Q: The target is the ribosomal protein L7/L12 C-terminal domain-containing protein from Corynebacterium.

Target sequence: MKFIYGFATLCFLLTAVTYYMGGRWGWGTAILILGIGTAILTYVEFKKPPRVEFTASVANSIPDDTKVEVARLKRDGDTVSATRCLREAVPGLSLPDAKDAVERFF

Starting nanobody, numbered sequentially: QVQLVESGGGLVQPGGRLRLSCAASGFDFSGANMQWYRQSPGTERELVAAITADSKFTDYGDSVKGRFTISRDNAKTTVYLEMNSLKPEDTATYYCSALTPDGFYWGRGTQVTVSS

Modelled complex:
Amino acid sequence: MKFIYGFATLCFLLTAVTYYMGGRWGWGTAILILGIGTAILTYVEFKKPPRVEFTASVANSIPDDTKVEVARLKRDGDTVSATRCLREAVPGLSLPDAKDAVERFF
Amino acid sequence: QVQLVESGGGLVQPGGRLRLSCAASGFDFSGANMQWYRQSPGTERELVAAITADSKFTDYGDSVKGRFTISRDNAKTTVYLEMNSLKPEDTATYYCSALTPDGFYWGRGTQVTVSS
């Protein structure tokens, strides 16, 4: 899907240019707005990390130093920082899943 | 000095059962999260089971859910892994580990072999 959005964005922008050069400003403006919209969607889609659930396999991939830091933050009562630390170590882990993992693993 | 000493490993037939023990010393056991890991030759280590310091939560690897049970006895500073319905795929070296705010510690491991 990511490549389709990028290709569509290019097509919309090129088409808008041809309409402007032909003097059809209303259609050129409408197509340009569509091109901007698809460019925004492309940017958002490329920025999305894949969704990740916290599993035993994911826990195994976390560096031991990071596990100790999360445990330390939890003991100190700073669950917000512990959750943030875990989410940085596991890209795509949702906030609720990270909070649950801090409680159930750390 | 931190010590984690695993015992109870051995050779067992498929469908059999074993109970592993891990005697801990040299740290605050009641404040430590305890785990069992396993590793077969040529593979990465794999989390098998985990239990929190307060025993409020346990978790298991997908391949062992429903067959393995982790427990702890804070009075004896010992963590257990009850293994039932053992399969040849469970053959590995099993390691006890302790996650504390001060460090992540490992035992020497005990061998479990499931073979007919």

A: All structures and binding effects here are computed, not measured.

Q: Is predicted binding impaired by F104->Y in the binder's CDR3?

A: No, it's preserved. Tyrosine lies against the target's D64 and K67 just as phenylalanine does, and its hydroxyl finds no partner. Elsewhere, binder Y37 loses its hydrogen bond to target K67 and binder T52 slips off target R104, at no apparent cost. The parent sequence keeps F104.

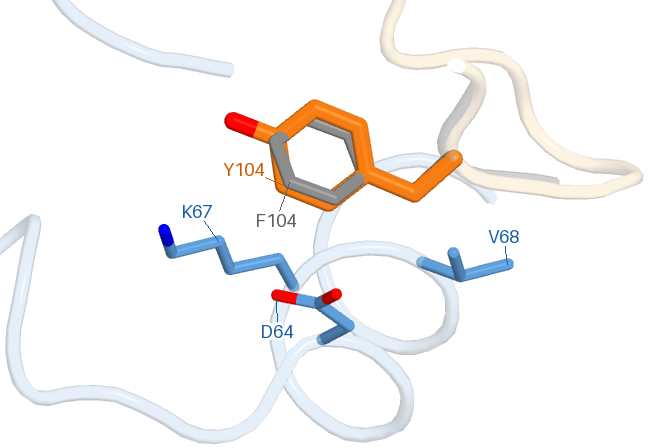
F104->Y near target D64, K67 and V68, with the old side chain gray, the new one orange and target residues blue. In every panel, a dashed line is a polar contact in that particular model; a bond that most other predictions lack is treated as absent in the text.

Q: Tell me whether P101->W, also in CDR3, affects how the binder binds the target.

A: It seems to: predicted binding weakens. Proline rests against the target's helical R72 and R75, whereas the tryptophan variant cannot be placed reliably. The large ring may not fit, or the loop may need proline's rigidity. P101 stays.

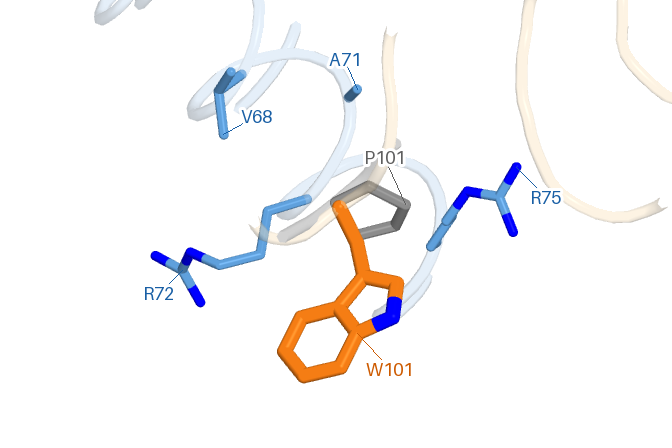
P101->W with target V68, A71, R72 and R75.

Q: Would F57->E in CDR2 be a step backward for this binder?

A: Yes, modelled binding worsens, so F57 stays. Its ring lies against the target's E103 and R104. With glutamate there is no trustworthy pose, but losing a broad packing surface and bringing a negative charge near E103 are plausible causes.

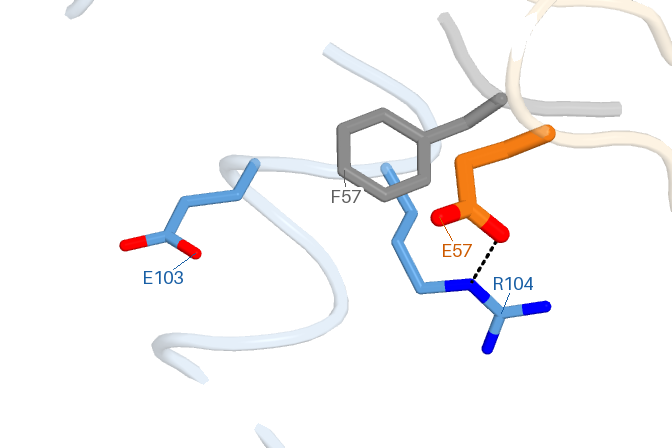
F57->E beside target E103 and R104.

Q: If T52->E went into the binder's CDR2, would the complex be more or less stable?

A: Less stable, by prediction, and it is dropped. Threonine touches the target's R104. Glutamate might seem a natural partner for arginine, but no dependable pose emerges. Its length, or its charge near target E103, may be the obstacle.

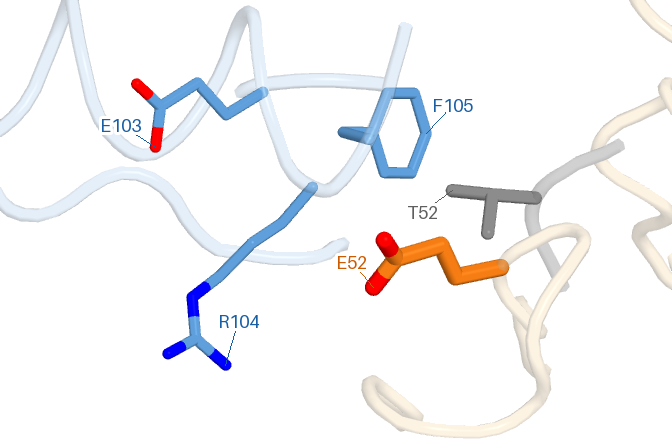
T52->E with target E103, R104 and F105.

Q: Which direction does the predicted affinity move with T52->N?

A: Nowhere; it stays put. Asparagine only grazes the target's E103 and R104, giving up threonine's closer contact with R104. Meanwhile, binder P101 reaches target A71 and binder F57 leaves E103. Position 52 apparently tolerates a small, neutral replacement, but the parent sequence retains threonine.

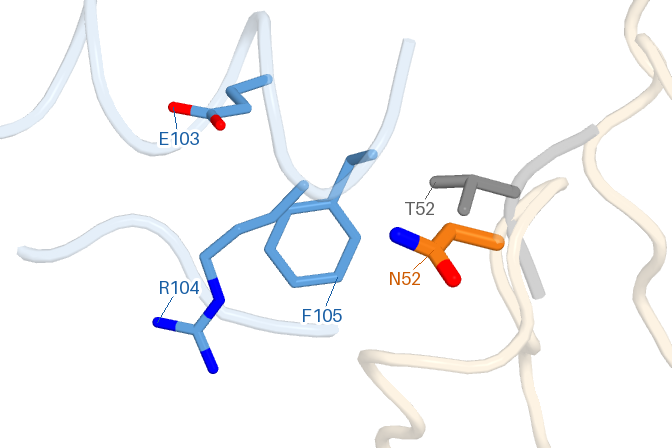
T52->N near target E103, R104 and F105.

Q: Gain, loss or no change from F57->Y?

A: A predicted gain. Tyrosine keeps the ring against the target's E103 and R104 and adds a hydrogen bond to E103. That polar contact, made without sacrificing the ring's packing, probably explains the benefit, even though binder F104 moves off target K67. Y57 enters the parent sequence.

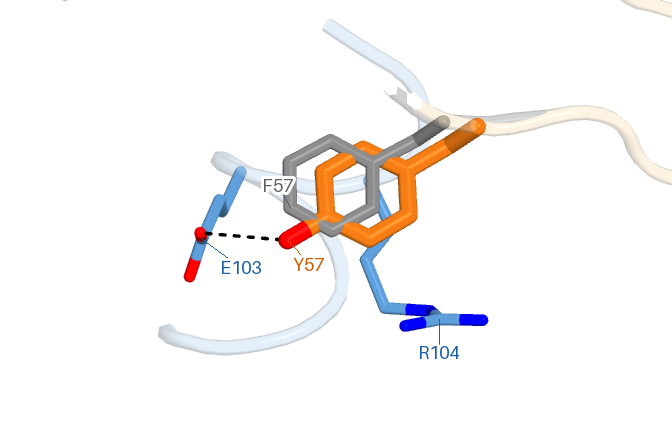
F57->Y alongside target E103 and R104.

Q: Is binding impaired by F104->L?

A: No, it's predicted to hold steady. In this parent sequence, phenylalanine lies against the target's D64, and leucine does the same. An aromatic ring seems unnecessary for that contact, but with no advantage to leucine, F104 remains.

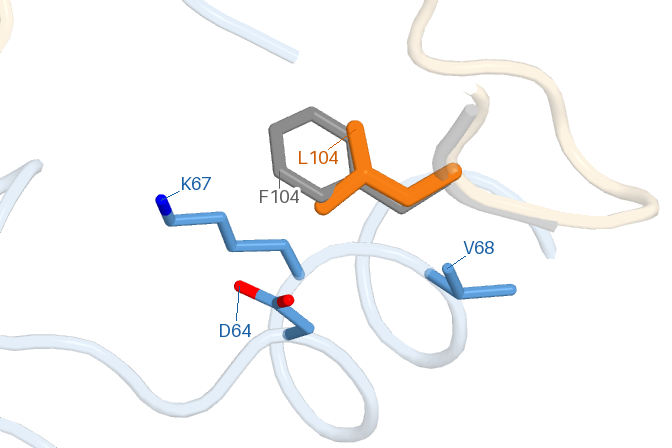
F104->L with target D64, K67 and V68.

Q: Tell me whether D59->I in CDR2 affects binding.

A: It seems to: computed binding improves. Aspartate only brushes the target's A56, while isoleucine nestles against F54, T55, A56 and F105. This largely nonpolar patch probably suits a branched hydrocarbon better than a charge that prefers water. Binder F104 also regains target K67, while binder Y37 loses its hydrogen bond to that lysine. I59 joins Y57 in the parent sequence.

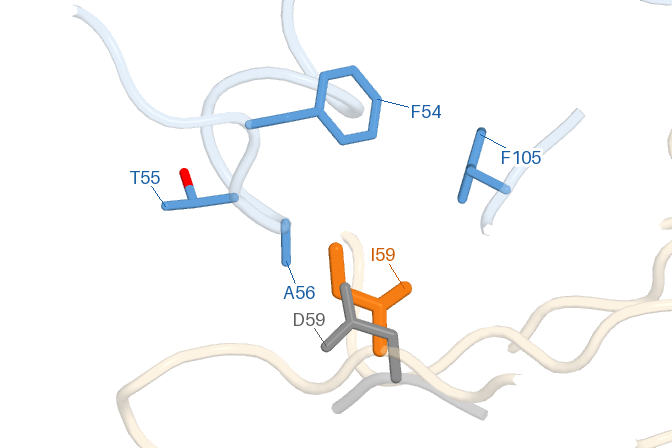
D59->I with target F54, T55, A56 and F105.

Q: Would L99->N in CDR3 be a step backward?

A: Yes, predicted binding worsens sharply, and L99 stays. Leucine sits among the target's K67, V68, A71 and F106, where a helix meets the end of the chain. The asparagine variant has no reliable pose. Although similar in size, its polar amide is probably a poor match for this greasy site.

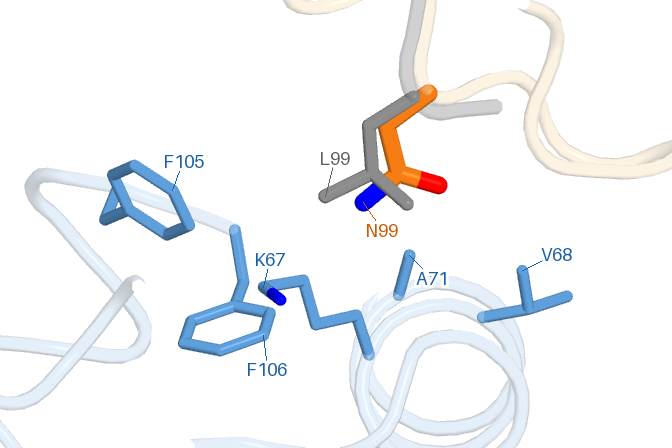
L99->N laid onto the earlier design's pose, with target K67, V68, A71, F105 and F106.

Q: If Y57->D + G103->R went into the binder, would the complex be more or less stable?

A: Much less stable, the predictions say. Aspartate touches the target's R104 and forms a salt bridge with it, but loses tyrosine's contact with E103. In CDR3, arginine merely skims target V68, as glycine does. Binder N33 loses its hydrogen bond to target F106 and binder L47 leaves target F105, though the bond from binder Y37 to target K67 returns. Neither substitution can be blamed alone, and neither is kept.

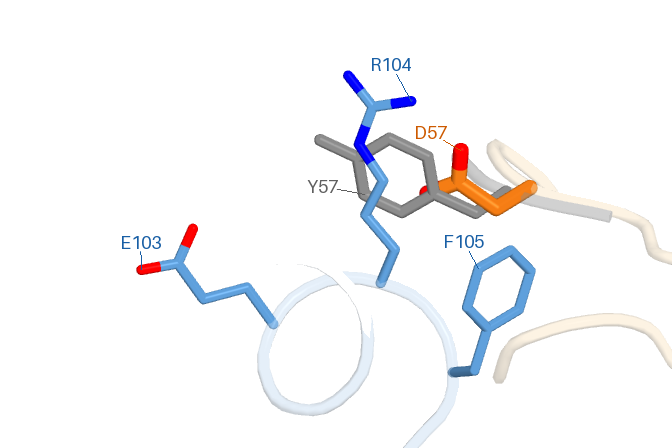
Y57->D with target E103, R104 and F105.

Q: Which direction does the affinity move with A50->V + L99->D?

A: Steeply downward, by prediction, so both are discarded. In the parent sequence, A50 in CDR2 touches the target's F105, and L99 lies among K67, V68, A71 and F106. The variant cannot be positioned with confidence. Burying a charge at 99 is a plausible cause, given the asparagine result, but valine's share is unknown.

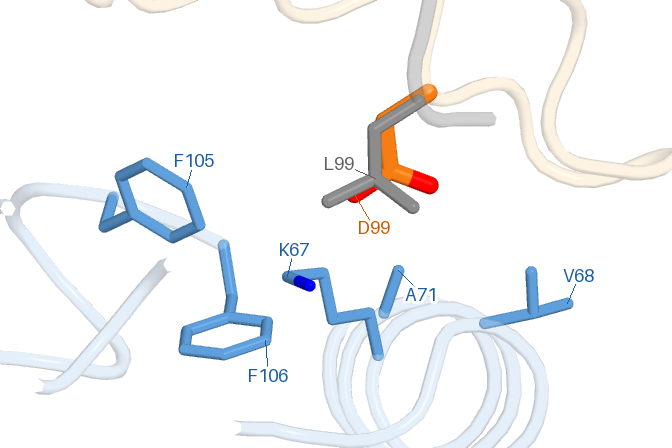
L99->D laid onto the earlier design's pose, with target K67, V68, A71, F105 and F106.

Q: Gain, loss or no change from N33->S in CDR1?

A: No predicted change. Asparagine hydrogen-bonds to the backbone of the target's F105 and F106, and the shorter serine keeps the bond to F105, which may be enough. Binder T52 picks up target F105, while binder F104 loses target K67. The parent sequence keeps N33.

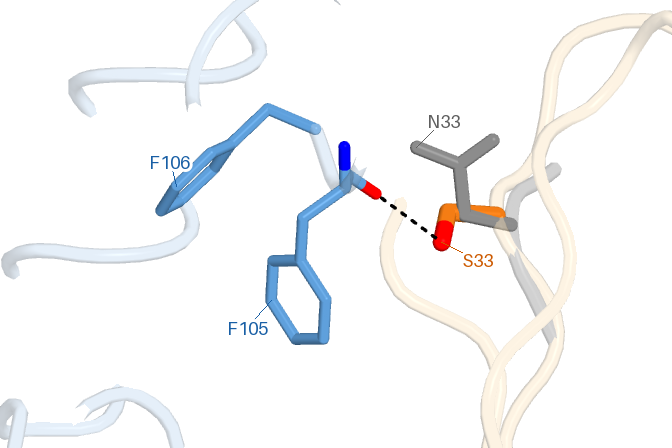
N33->S beside target F105 and F106.

Q: Is binding impaired by N33->I?

A: Yes, in the predictions it is. Isoleucine leans on the target's F105, but its side chain cannot make asparagine's hydrogen bonds. The neighbors rearrange too: binder L47 and A50 lose F105, binder T52 and Y57 gain it, and T52 leaves target R104. Binder Y37 regains its bond to target K67. Since serine is tolerated, bonding to the target's backbone seems to matter here, and N33 stays.

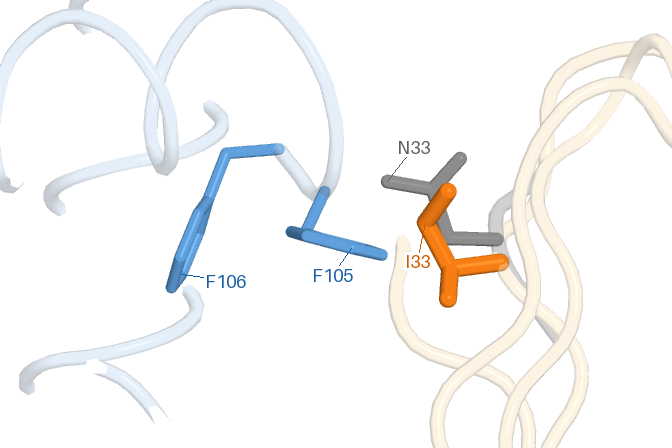
N33->I beside target F105 and F106.

Q: Tell me whether Y57->E affects binding.

A: It seems to: modelled binding weakens greatly. Glutamate forms a salt bridge with the target's R104 and touches R104 and F105, but abandons tyrosine's contact with E103. Binder I59 also loses target T55, while binder Y37 bonds to target K67 again. An ion pair apparently cannot replace the ring, particularly with the acidic E103 close by. Y57 stays.

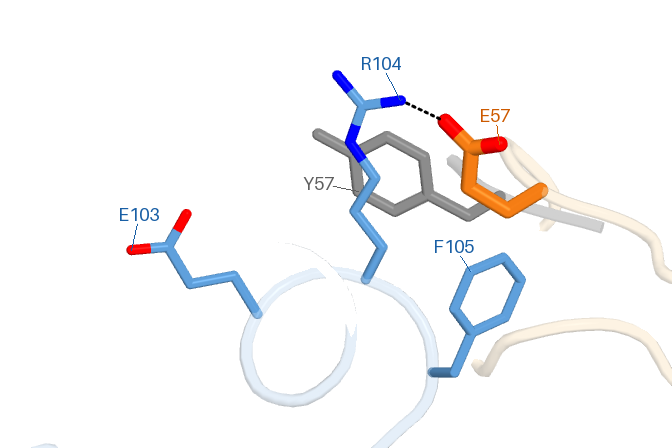
Y57->E with target E103, R104 and F105.

Q: Would L99->Q be a step backward?

A: Yes, predicted binding is far worse. Leucine's contacts with the target's K67, V68, A71 and F106 give way to an unresolved pose. Glutamine is longer than asparagine yet also fares badly, which suggests that polarity is the problem. L99 is retained.

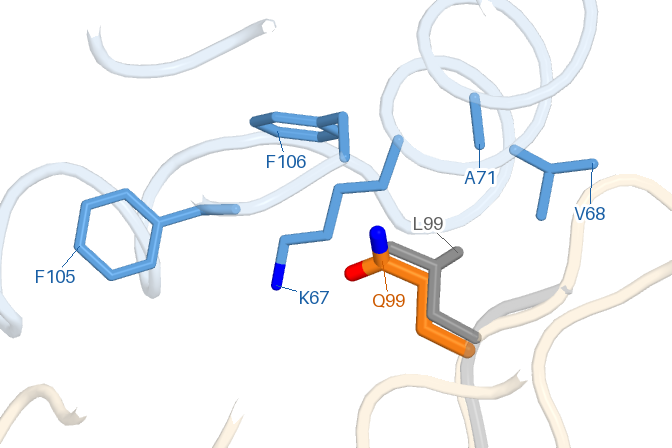
L99->Q laid onto the earlier design's pose, with target K67, V68, A71, F105 and F106.

Q: If G103->S + F104->L went into CDR3, would the complex be more or less stable?

A: More stable, as computed. Serine, like glycine, hardly reaches the target's V68, and leucine keeps D64 while giving up K67. Binder Y37 recovers its hydrogen bond to K67, and binder P101 leaves target A71. These contacts don't clearly explain the gain. Leucine alone was neutral in an earlier parent sequence and serine is untested alone, so the credit goes to the pair. Both are carried forward.

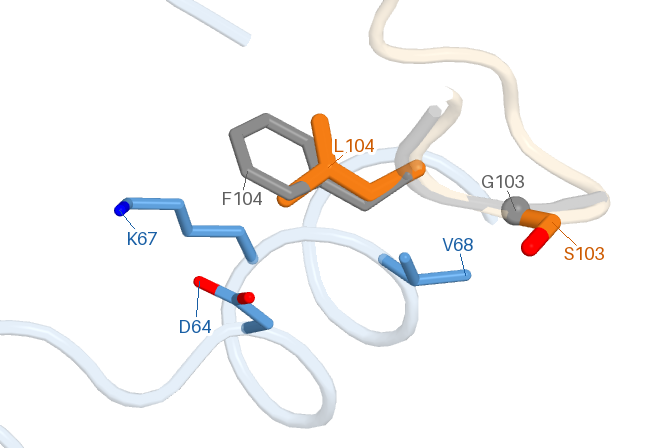
G103->S + F104->L with target D64, K67 and V68.

Q: Which direction does the predicted affinity move with Y57->Q?

A: Downward. Here tyrosine lies against the target's E103 and R104 and hydrogen-bonds to E103. Glutamine touches and hydrogen-bonds to R104 instead, and binder I59 loses target T55. Even an uncharged replacement falls short, which points to the ring itself being valuable. Y57 stays.

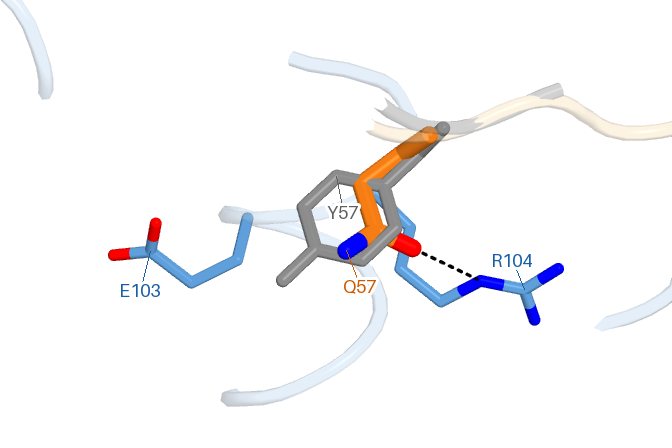
Y57->Q beside target E103 and R104.

Q: Gain, loss or no change from L104->Y?

A: A predicted loss, so L104 stays. Tyrosine adds the target's K67 to leucine's contact with D64, and binder P101 regains target A71, so the contacts don't account for the decline. Tyrosine was neutral against phenylalanine in the starting design, suggesting that the preference here depends on the surrounding sequence, perhaps S103.

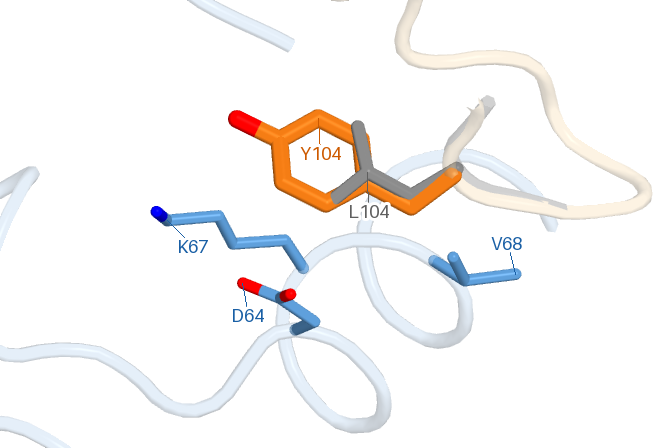
L104->Y with target D64, K67 and V68.

Q: Which design comes out best overall?

A: The one carrying F57->Y + D59->I + G103->S + F104->L. It is predicted to bind far better than the starting nanobody, although its modelled interface is only moderately certain.

Final sequence: QVQLVESGGGLVQPGGRLRLSCAASGFDFSGANMQWYRQSPGTERELVAAITADSKYTIYGDSVKGRFTISRDNAKTTVYLEMNSLKPEDTATYYCSALTPDSLYWGRGTQVTVSS

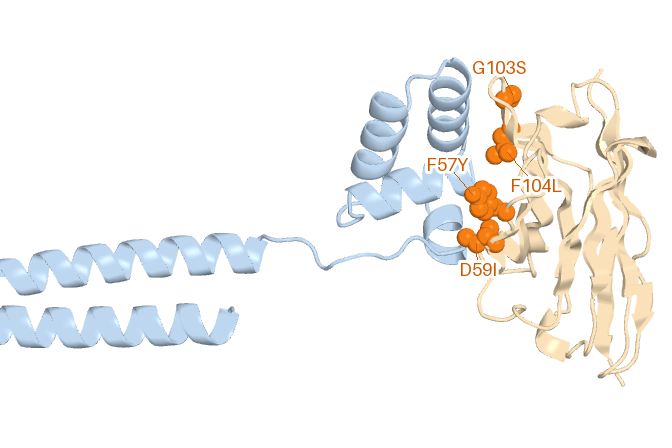
The whole final complex, with the target pale blue, the binder pale orange and side chains that differ from the start as orange spheres.

Q: What does this target want from a binder?

A: The predictions favor nonpolar packing at two sites: leucine at binder position 99, against target K67, V68, A71 and F106, and isoleucine at 59, against target F54, T55, A56 and F105. They favor an aromatic ring at 57, with tyrosine best because it can apparently also hydrogen-bond to target E103. Position 33 suits a small polar side chain, asparagine or serine, that bonds to the backbone at the target's C-terminus.

They also favor a small neutral residue at 52, proline at 101 against target R72 and R75, and S103 together with L104. Binder A50 and the framework's L47 rest on target F105, while framework Y37 hydrogen-bonds to target K67 and R45 forms a salt bridge with target D64, though none of these is varied alone.

The predictions argue against polar residues at 99, acids or glutamine at 57, glutamate at 52, isoleucine at 33, tryptophan at 101, and tyrosine at 104 beside S103. In particular, a salt bridge to target R104 appears to be a poor trade for an aromatic ring lying against it.